# Reshaping a nanobody against a PH domain-containing protein

The target, a PH domain-containing protein from Intramacronucleata: MIMKEGWIFKRSRYLQQWKKRYAVLTKDHLLTFREKGTYINPTEAIKMDVCSTVKSSDDEINKEFSFKLDIAGTTFFFYAESYEEKEGWIGALGRSMIKPSIMIDEAFDNEYM

The starting nanobody (both chains are numbered sequentially): QVKLQESGGGLVQPGGSLRLSCASSVPLDDLTHLGWYRQAPGKQRELVAGILVKEITQYADSVKGRFTISRDDAKNTVFLQMNSLTTEDTAVYYCNALTLRGDRSVDYWGQGTQVTVSS

Co-folded model of the target and the binder:
Amino acid sequence: MIMKEGWIFKRSRYLQQWKKRYAVLTKDHLLTFREKGTYINPTEAIKMDVCSTVKSSDDEINKEFSFKLDIAGTTFFFYAESYEEKEGWIGALGRSMIKPSIMIDEAFDNEYM
Amino acid sequence: QVKLQESGGGLVQPGGSLRLSCASSVPLDDLTHLGWYRQAPGKQRELVAGILVKEITQYADSVKGRFTISRDDAKNTVFLQMNSLTTEDTAVYYCNALTLRGDRSVDYWGQGTQVTVSS
Repeated sequence: MIMKEGWIFKRSRYLQQWKKRYAVLTKDHLLTFREKGTYINPTEAIKMDVCSTVKSSDDEINKEFSFKLDIAGTTFFFYAESYEEKEGWIGALGRSMIKPSIMIDEAFDNEYM
Repeated sequence: QVKLQESGGGLVQPGGSLRLSCASSVPLDDLTHLGWYRQAPGKQRELVAGILVKEITQYADSVKGRFTISRDDAKNTVFLQMNSLTTEDTAVYYCNALTLRGDRSVDYWGQGTQVTVSS
């Protein structure tokens, strides 16, 4: 199931160049591609269960509408075409890093503990 | 080094079924994309079916509804169930695995298994 998808810019790891990528957020992964709709040649496959933080990076890297995704030992940087898209991606990524049972405010476990 | 070994090919009549298997020397979770390609005589190799990160499955239009890709992680094996076969499905079928190193991909290929559909 695809939770969010769209074109975005991703900074390359070695040359730190901005590359346009088609991003696809599934239940468990953030995937990036050179082309929309093929799903067979990803340029990145990031497991969301090993991500620690997602947040704005505009001031950190001096890039408007940017955000970062922290994984042990690695940080990925992205930017969106607008503030609204940036916020949408941060929200979607943040939700995918939190398991549904942890996010349930009415969870029975809280009432029993 | 990833090694892939296909099996299950053979001769079958039109309308018949075959199941291909691909054994991997490494756990399937180490592999980002797992796929089946085929190459008929005089034609280019084409993707038949693929699984990306256990979550996205792709099929060639010519095989949708007839072929099913699946994986058994405990056996490090990928399968291709092929139903309602026609002579147009005659080809060498190759197992393929893809890993990512940074933002570069590395492909691994099996030796291939022949599927022949003839009356």

Every structure and binding change here is computed by a model rather than measured.

## The aromatic patch and the basic loop

Problem: In the first round, the nanobody's CDR2 residue Leu52 rests against target Phe33, Tyr39 and Pro42. How would you describe the impact of Leu52→Trp on binding?

Solution: Strongly negative, most likely. The model finds no reliable way to dock the variant. The patch is hydrophobic, but tryptophan is probably too bulky for the space leucine fills. The starting design remains the parent, the best design so far.

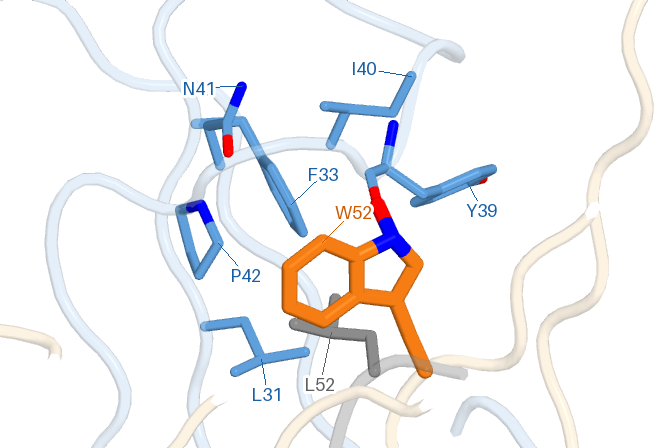
Leu52→Trp near target Phe33, Tyr39 and Pro42, with the old side chain gray, the new one orange and target residues blue. The close-ups each come from a single predicted structure, whose polar contacts are dashed; only those that persist from model to model count as bonds in the text.

Problem: Suppose we are deciding whether to order His33→Phe + Leu100→Ile + Asp103→Glu. Binder His33, in CDR1, grazes target Tyr39 and Ile40. In CDR3, Leu100 lies on target Pro42, Glu44 and Ala45, while Asp103 hardly reaches Thr43 and Glu44. Does the variant bind better or worse than the parent?

Solution: Better; predicted binding improves, and this becomes the parent. Binder Phe33 packs against target Ile40, and Ile100 adds target Thr43 to its contacts. Glu103, though near the like-charged target Glu44, forms a salt bridge with Lys10, lies along Ser12 and Arg13, and hydrogen-bonds to the Arg13 backbone. Binder Ser105 also gains a bond to the target's Pro42 backbone. Longer reach and closer packing may both help, but no substitution can take sole credit.

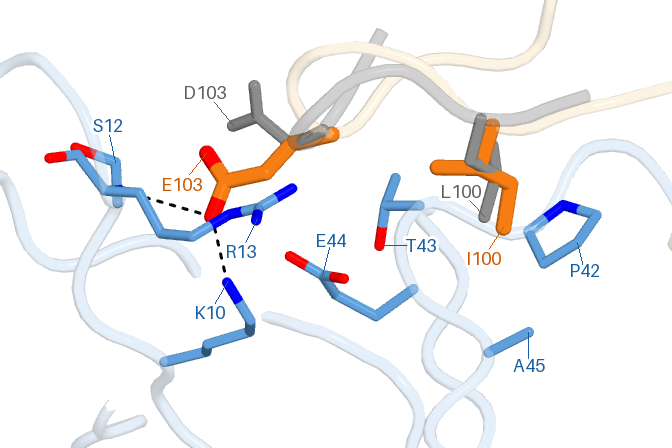
Asp103→Glu and Leu100→Ile beside target Lys10, Ser12, Arg13 and Pro42 through Ala45.

Problem: Would Glu103→Gln, at the residue paired with target Lys10, hurt how this binder sticks?

Solution: Yes, it is predicted to hurt. Gln103 only brushes target Lys10, Thr43 and Glu44, and binder Ile100 loses target Ala45. Glutamine is about the size of glutamate but neutral, so the charge seems to be what holds this position against the basic loop.

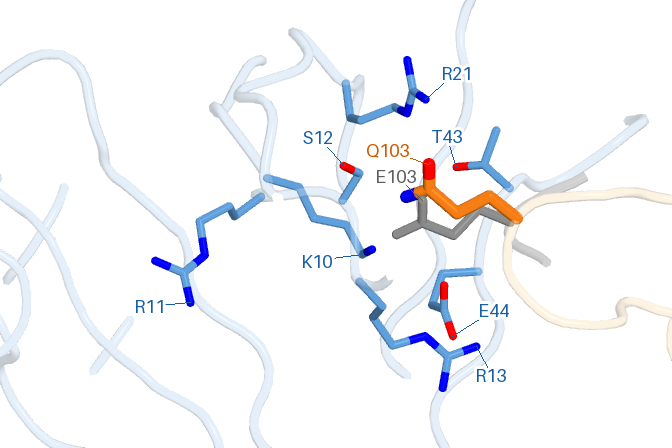
Glu103→Gln among target Lys10, Ser12, Arg13, Thr43 and Glu44.

## The hydrophobic contacts and their neighbors

Problem: Binder Leu52 now contacts target Leu31, Phe33, Tyr39 and Pro42, Val53 sits on target His29 and Leu31, and Glu103 pairs with target Lys10. What impact would Leu52→Ile + Val53→Leu + Glu103→Arg have?

Solution: Very negative, most likely, with no dependable complex emerging. Arginine would bring positive charge toward target Lys10 and Arg13, and the CDR2 changes could disturb a close fit, but this round cannot separate them.

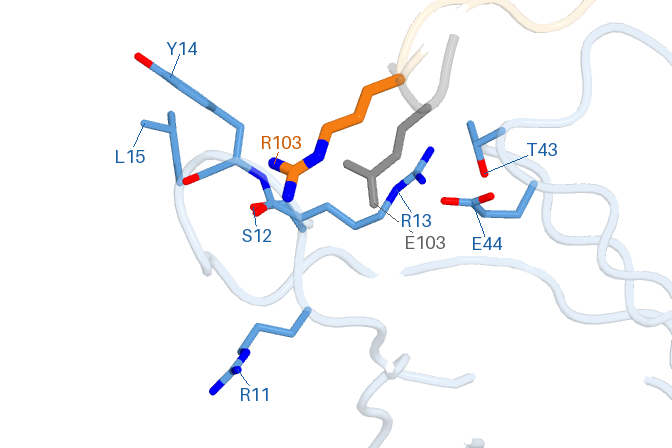
Glu103→Arg, laid onto the parent's pose, near target Arg11, Ser12, Arg13 and Glu44.

Problem: Val53→Gln replaces the binder residue lying against target His29 and Leu31. Should we expect better or worse binding than the parent's?

Solution: Much worse; the model cannot place this variant with confidence. A longer, polar side chain probably suits the leucine surface poorly compared with compact valine.

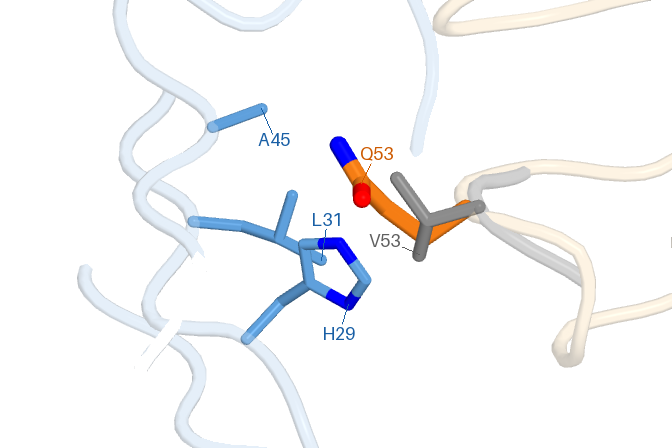
Val53→Gln, superimposed on the parent's pose, beside target His29, Leu31 and Ala45.

Problem: Would Leu52→Tyr hurt, given that leucine nestles among target Leu31, Phe33, Tyr39 and Pro42?

Solution: Yes, it is predicted to hurt badly, leaving no trustworthy binding mode. As with tryptophan, aromatic neighbors do not guarantee room for another ring. The site appears to fit leucine's size and shape.

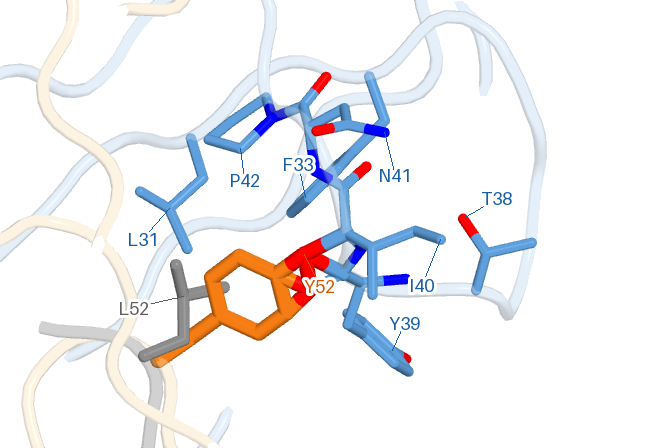
Leu52→Tyr among target Leu31, Phe33, Tyr39 and Pro42.

Problem: Binder Ile100 covers the target stretch from Pro42 to Ala45. How would you describe the impact of Ile100→His?

Solution: Sharply negative, most likely. No convincing complex forms in the model. Both leucine and isoleucine can sit here, which suggests that a flat, polar ring is a poor replacement for aliphatic packing.

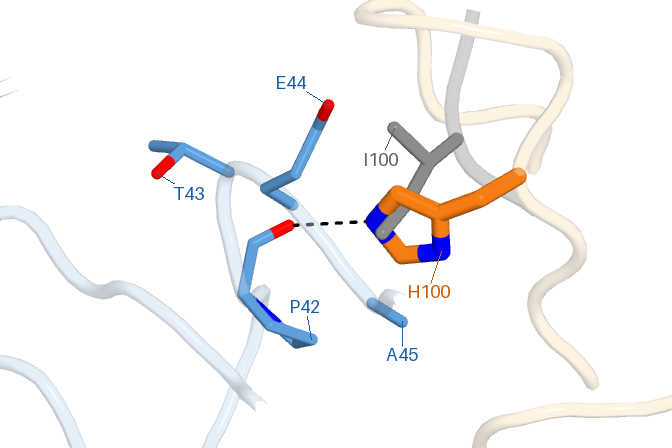
Ile100→His against target Pro42, Thr43, Glu44 and Ala45.

Problem: Consider ordering Gln58→Trp + Ile100→Arg + Glu103→Asp. In CDR2, Gln58 hydrogen-bonds to the backbone of target Thr38 and Tyr39; Ile100 covers target Pro42 to Ala45, and Glu103 reaches Lys10. Is the variant better or worse than the parent?

Solution: Far worse by prediction, and its placement is uncertain. Losing the amide, charging a hydrophobic position and shortening the acid could each contribute. Aspartate alone seems unlikely to explain it, since the starting design docks with Asp103.

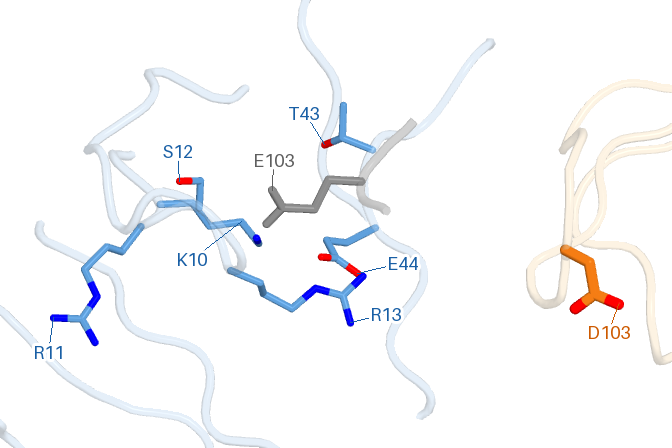
Glu103→Asp, overlaid on the parent's pose, near target Lys10, Ser12, Arg13 and Glu44.

## Around target Asn41 and Thr26

Problem: Asp107, in the binder's CDR3, has no lasting contact with the target. Would Asp107→Asn hurt?

Solution: No, it should help, according to the model, and the variant becomes the parent. Asn107 hydrogen-bonds to target Asn41, and binder Ser105 gains a bond to that residue's backbone. An amide can donate as well as accept hydrogen bonds, which may make it the better partner.

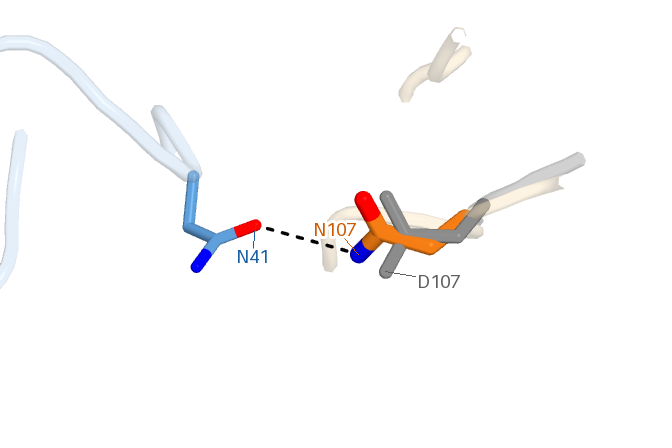
Asp107→Asn next to target Asn41.

Problem: Glu55, in CDR2, hydrogen-bonds to target Thr26, His29 and the Asp28 backbone, while sitting close to Asp28's negative charge. What is the impact of Glu55→Leu?

Solution: Strongly negative, most likely. Leu55 merely rests on target Thr26, and binder Asn107 loses its bond to target Asn41. The hydrogen bonds appear to be worth more than relief from charge repulsion.

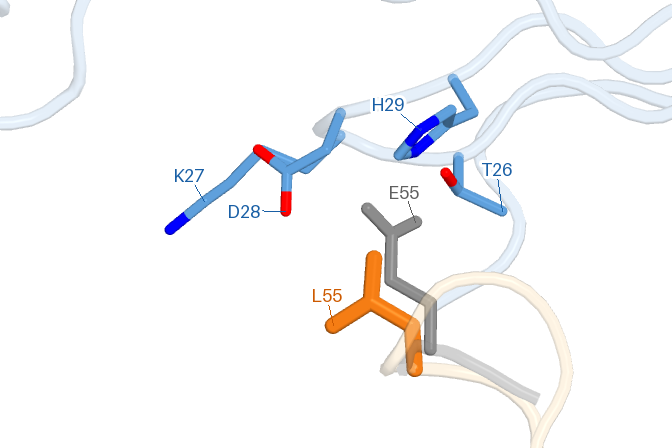
Glu55→Leu beside target Thr26, Lys27, Asp28 and His29.

Problem: Ile56, also in CDR2, touches target Thr26 and Tyr39. If we order Ile56→Leu, do we get a better or worse binder?

Solution: Neither; predicted binding is about the same, so the parent stays. Leu56 keeps target Thr26 and gives up Tyr39. This position seems relaxed about where its side chain branches.

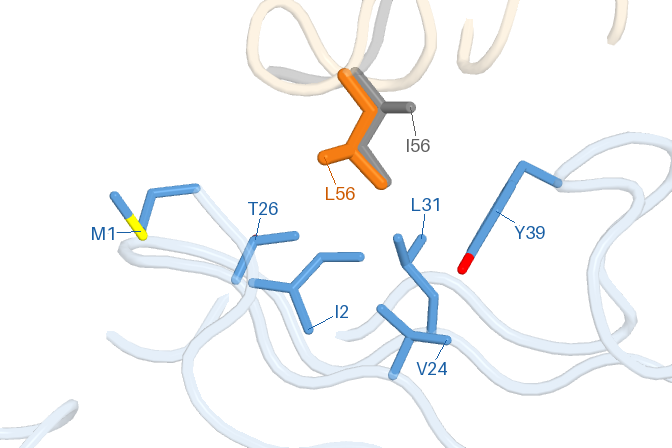
Ile56→Leu near target Ile2, Thr26 and Tyr39.

Problem: Leu98, in CDR3, presses against target Asn41 and Pro42. Would Leu98→Val hurt?

Solution: No, it is predicted to help, and this is the new parent. Val98 scarcely meets those residues, so its own contacts do not explain the gain. Elsewhere, binder Ile56 picks up target Ile2, and Glu103 adds a salt bridge to target Arg13, while Leu52 loses target Pro42 and Gln58 loses the Tyr39 backbone. The smaller side chain may let the nanobody settle differently.

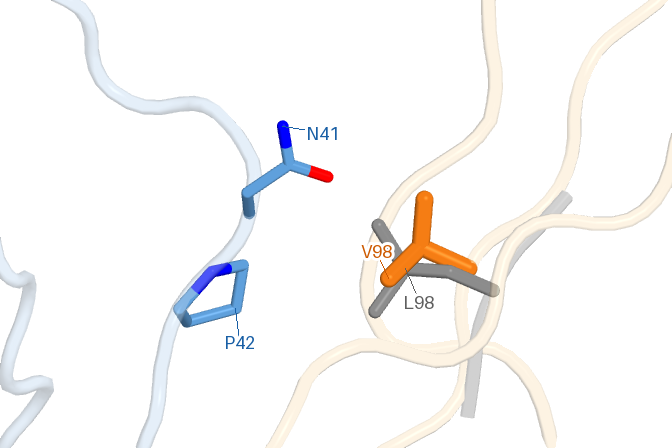
Leu98→Val beside target Asn41 and Pro42.

## Across CDR2 and CDR3

Problem: Binder Leu52 sits on target Leu31, Phe33 and Tyr39, Gln58 bonds to the target's Thr38 backbone, and Val98 skims Asn41 and Pro42. How would you describe the impact of Leu52→Asn + Gln58→Glu + Val98→Ile?

Solution: Very negative, most likely; the model settles on no credible arrangement. Polar asparagine in a hydrophobic patch is one suspect. Glutamate also lacks glutamine's hydrogen-bond donor, and isoleucine restores bulk at position 98, so the cause stays open.

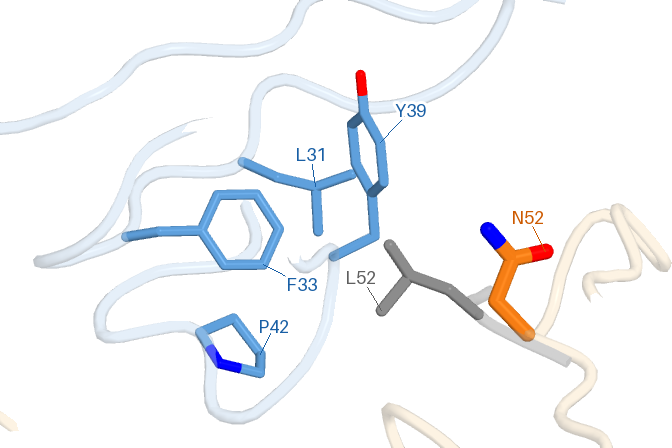
Leu52→Asn, laid onto the parent's pose, among target Leu31, Phe33, Tyr39 and Pro42.

Problem: Binder Ser105 tucks against target Asn41 and hydrogen-bonds to the backbone of Asn41 and Pro42. Does Ser105→Trp bind better or worse than the parent?

Solution: Worse; predicted binding drops. Trp105 spreads over target Arg34, Asn41 and Thr43, but the backbone bonds disappear, as does binder Asn107's bond to Asn41. Broader packing apparently cannot replace a small, well-placed hydroxyl.

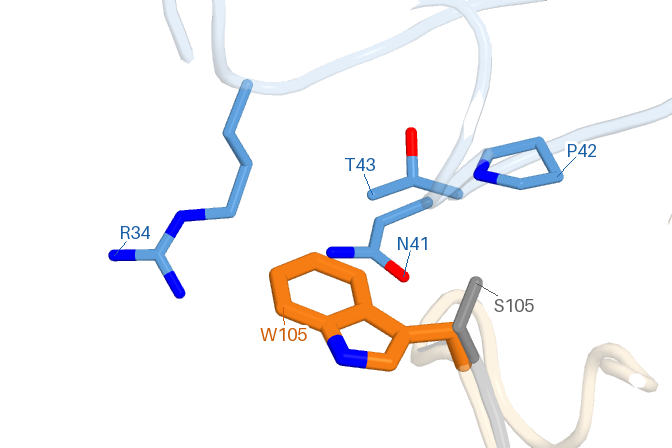
Ser105→Trp near target Arg34, Asn41, Pro42 and Thr43.

Problem: Binder Ile56 contacts target Ile2 and Thr26, Gly102 in CDR3 grazes target Tyr14, and Asn107 bonds to target Asn41. Would Ile56→Arg + Gly102→Ser + Asn107→Lys hurt?

Solution: Yes, it is predicted to hurt a great deal. Arg56 shifts to target Tyr39, Ser102 holds no stable contact, and binder Glu103 loses its salt bridge to target Arg13, although Lys107 still bonds to Asn41. Lost hydrophobic packing or a less flexible CDR3 could be responsible, but neither is isolated.

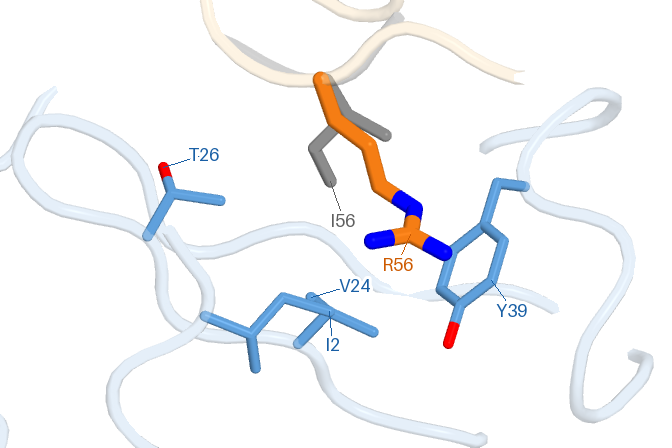
Ile56→Arg near target Ile2, Val24, Thr26 and Tyr39.

Problem: With Val98 in the parent, Ile56 lies on target Ile2 and Thr26. What impact does Ile56→Leu have in this setting?

Solution: Negligible, most likely, and the parent is kept. Leu56 retains those contacts and also reaches target Met1. Either aliphatic side chain seems to serve, and an added contact need not bring a predicted gain.

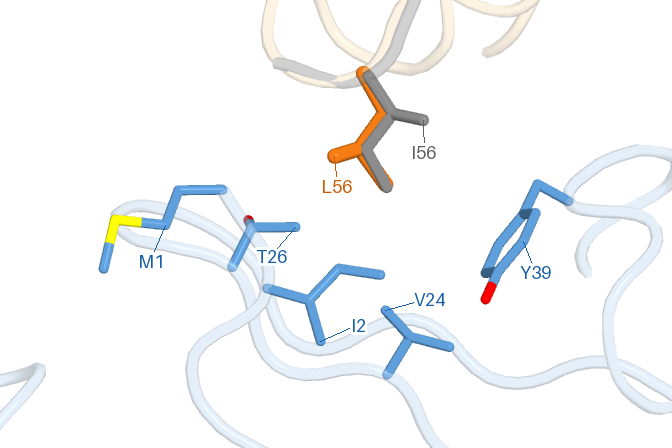
Ile56→Leu beside target Met1, Ile2 and Thr26.

Problem: We are weighing an order of Val53→Tyr + Gln58→Ser + Ser105→Asn. Val53 rests on target His29 and Leu31, Gln58 bonds to the target's Thr38 backbone, and Ser105 to that of Asn41 and Pro42. Better or worse than the parent?

Solution: Much worse; predicted binding falls steeply. Tyr53 keeps valine's contacts and adds target Ala45, but Ser58 hardly reaches Thr38 or Tyr39. Asn105 holds target Asn41 without the Pro42 bond, and binder Glu55 loses the target's Lys27 backbone. Together, the lost hydrogen bonds plausibly outweigh the extra packing.

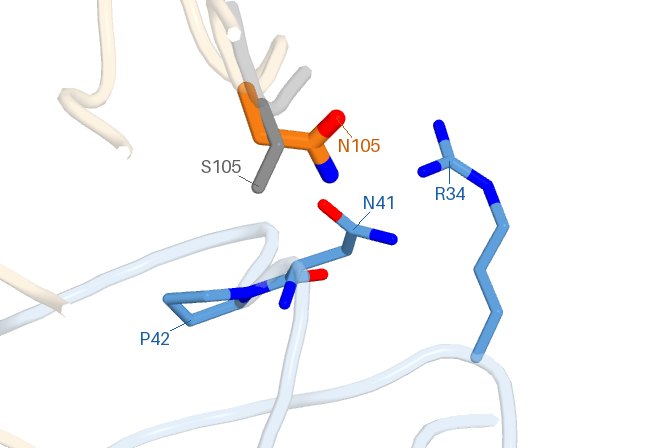
Ser105→Asn near target Arg34, Asn41 and Pro42.

Problem: Binder Glu55 hydrogen-bonds to target Thr26, His29 and the backbone of Lys27 and Asp28, close to Asp28's acidic side chain. Would Glu55→Arg hurt?

Solution: Yes, it is predicted to hurt. Arg55 forms a salt bridge with target Asp28 and still touches Thr26, but glutamate's hydrogen bonds are gone, and binder Ser105 loses the target's Asn41 backbone. The drop is smaller than leucine's was in an earlier parent, suggesting that the salt bridge compensates only in part.

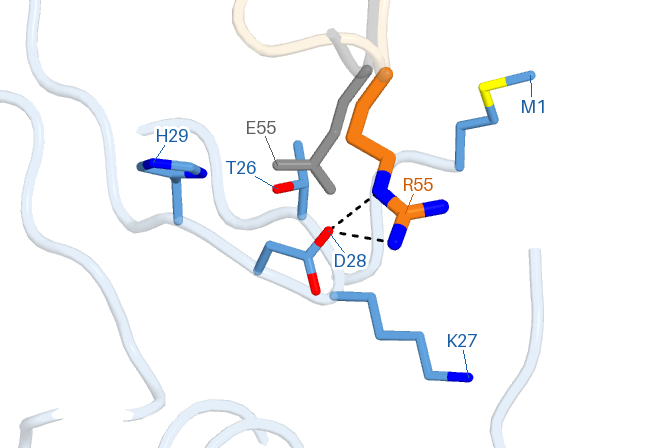
Glu55→Arg among target Thr26, Lys27, Asp28 and His29.

## What this target wants

The best design carries His33→Phe + Leu98→Val + Leu100→Ile + Asp103→Glu + Asp107→Asn. It is predicted to bind far better than the starting nanobody, with a confidently modelled interface.

Its sequence: QVKLQESGGGLVQPGGSLRLSCASSVPLDDLTFLGWYRQAPGKQRELVAGILVKEITQYADSVKGRFTISRDDAKNTVFLQMNSLTTEDTAVYYCNAVTIRGERSVNYWGQGTQVTVSS

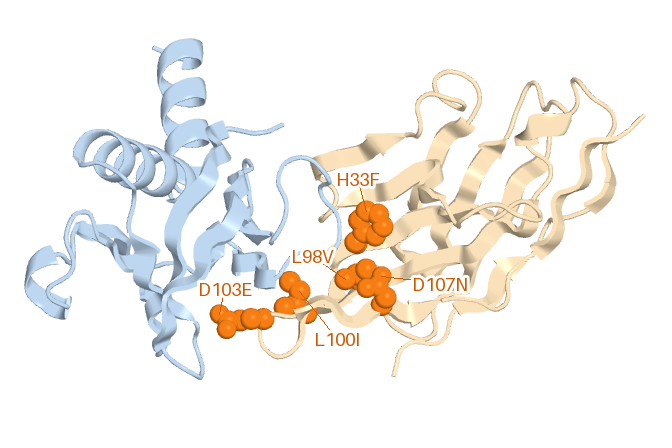
The final complex, with the target pale blue, the binder pale orange and side chains that differ from the start as orange spheres.

The predictions favor modestly sized aliphatic side chains at the main packing positions: Leu52 against target Leu31, Phe33 and Tyr39, Val53 against His29 and Leu31, and Ile100 along Pro42 to Ala45. Position 56 accepts isoleucine or leucine, and position 98 prefers the smaller valine to leucine. Binder Phe33 covers target Ile40, though its contribution is never tested alone.

Around that core, they favor specific polar partners. Glu103 pairs with target Lys10 and Arg13, Glu55 hydrogen-bonds to the target loop from Thr26 to His29, and Ser105 and Asn107 hold the region around target Asn41. Gln58 reaches the target's Thr38 backbone, but is only ever replaced in combination.

They disfavor large rings at 52 and 105, glutamine at 53, histidine at 100 and loss of the negative charge at 103. They also argue against replacing Glu55 just because target Asp28 is near, since its hydrogen bonds appear to matter more than the repulsion.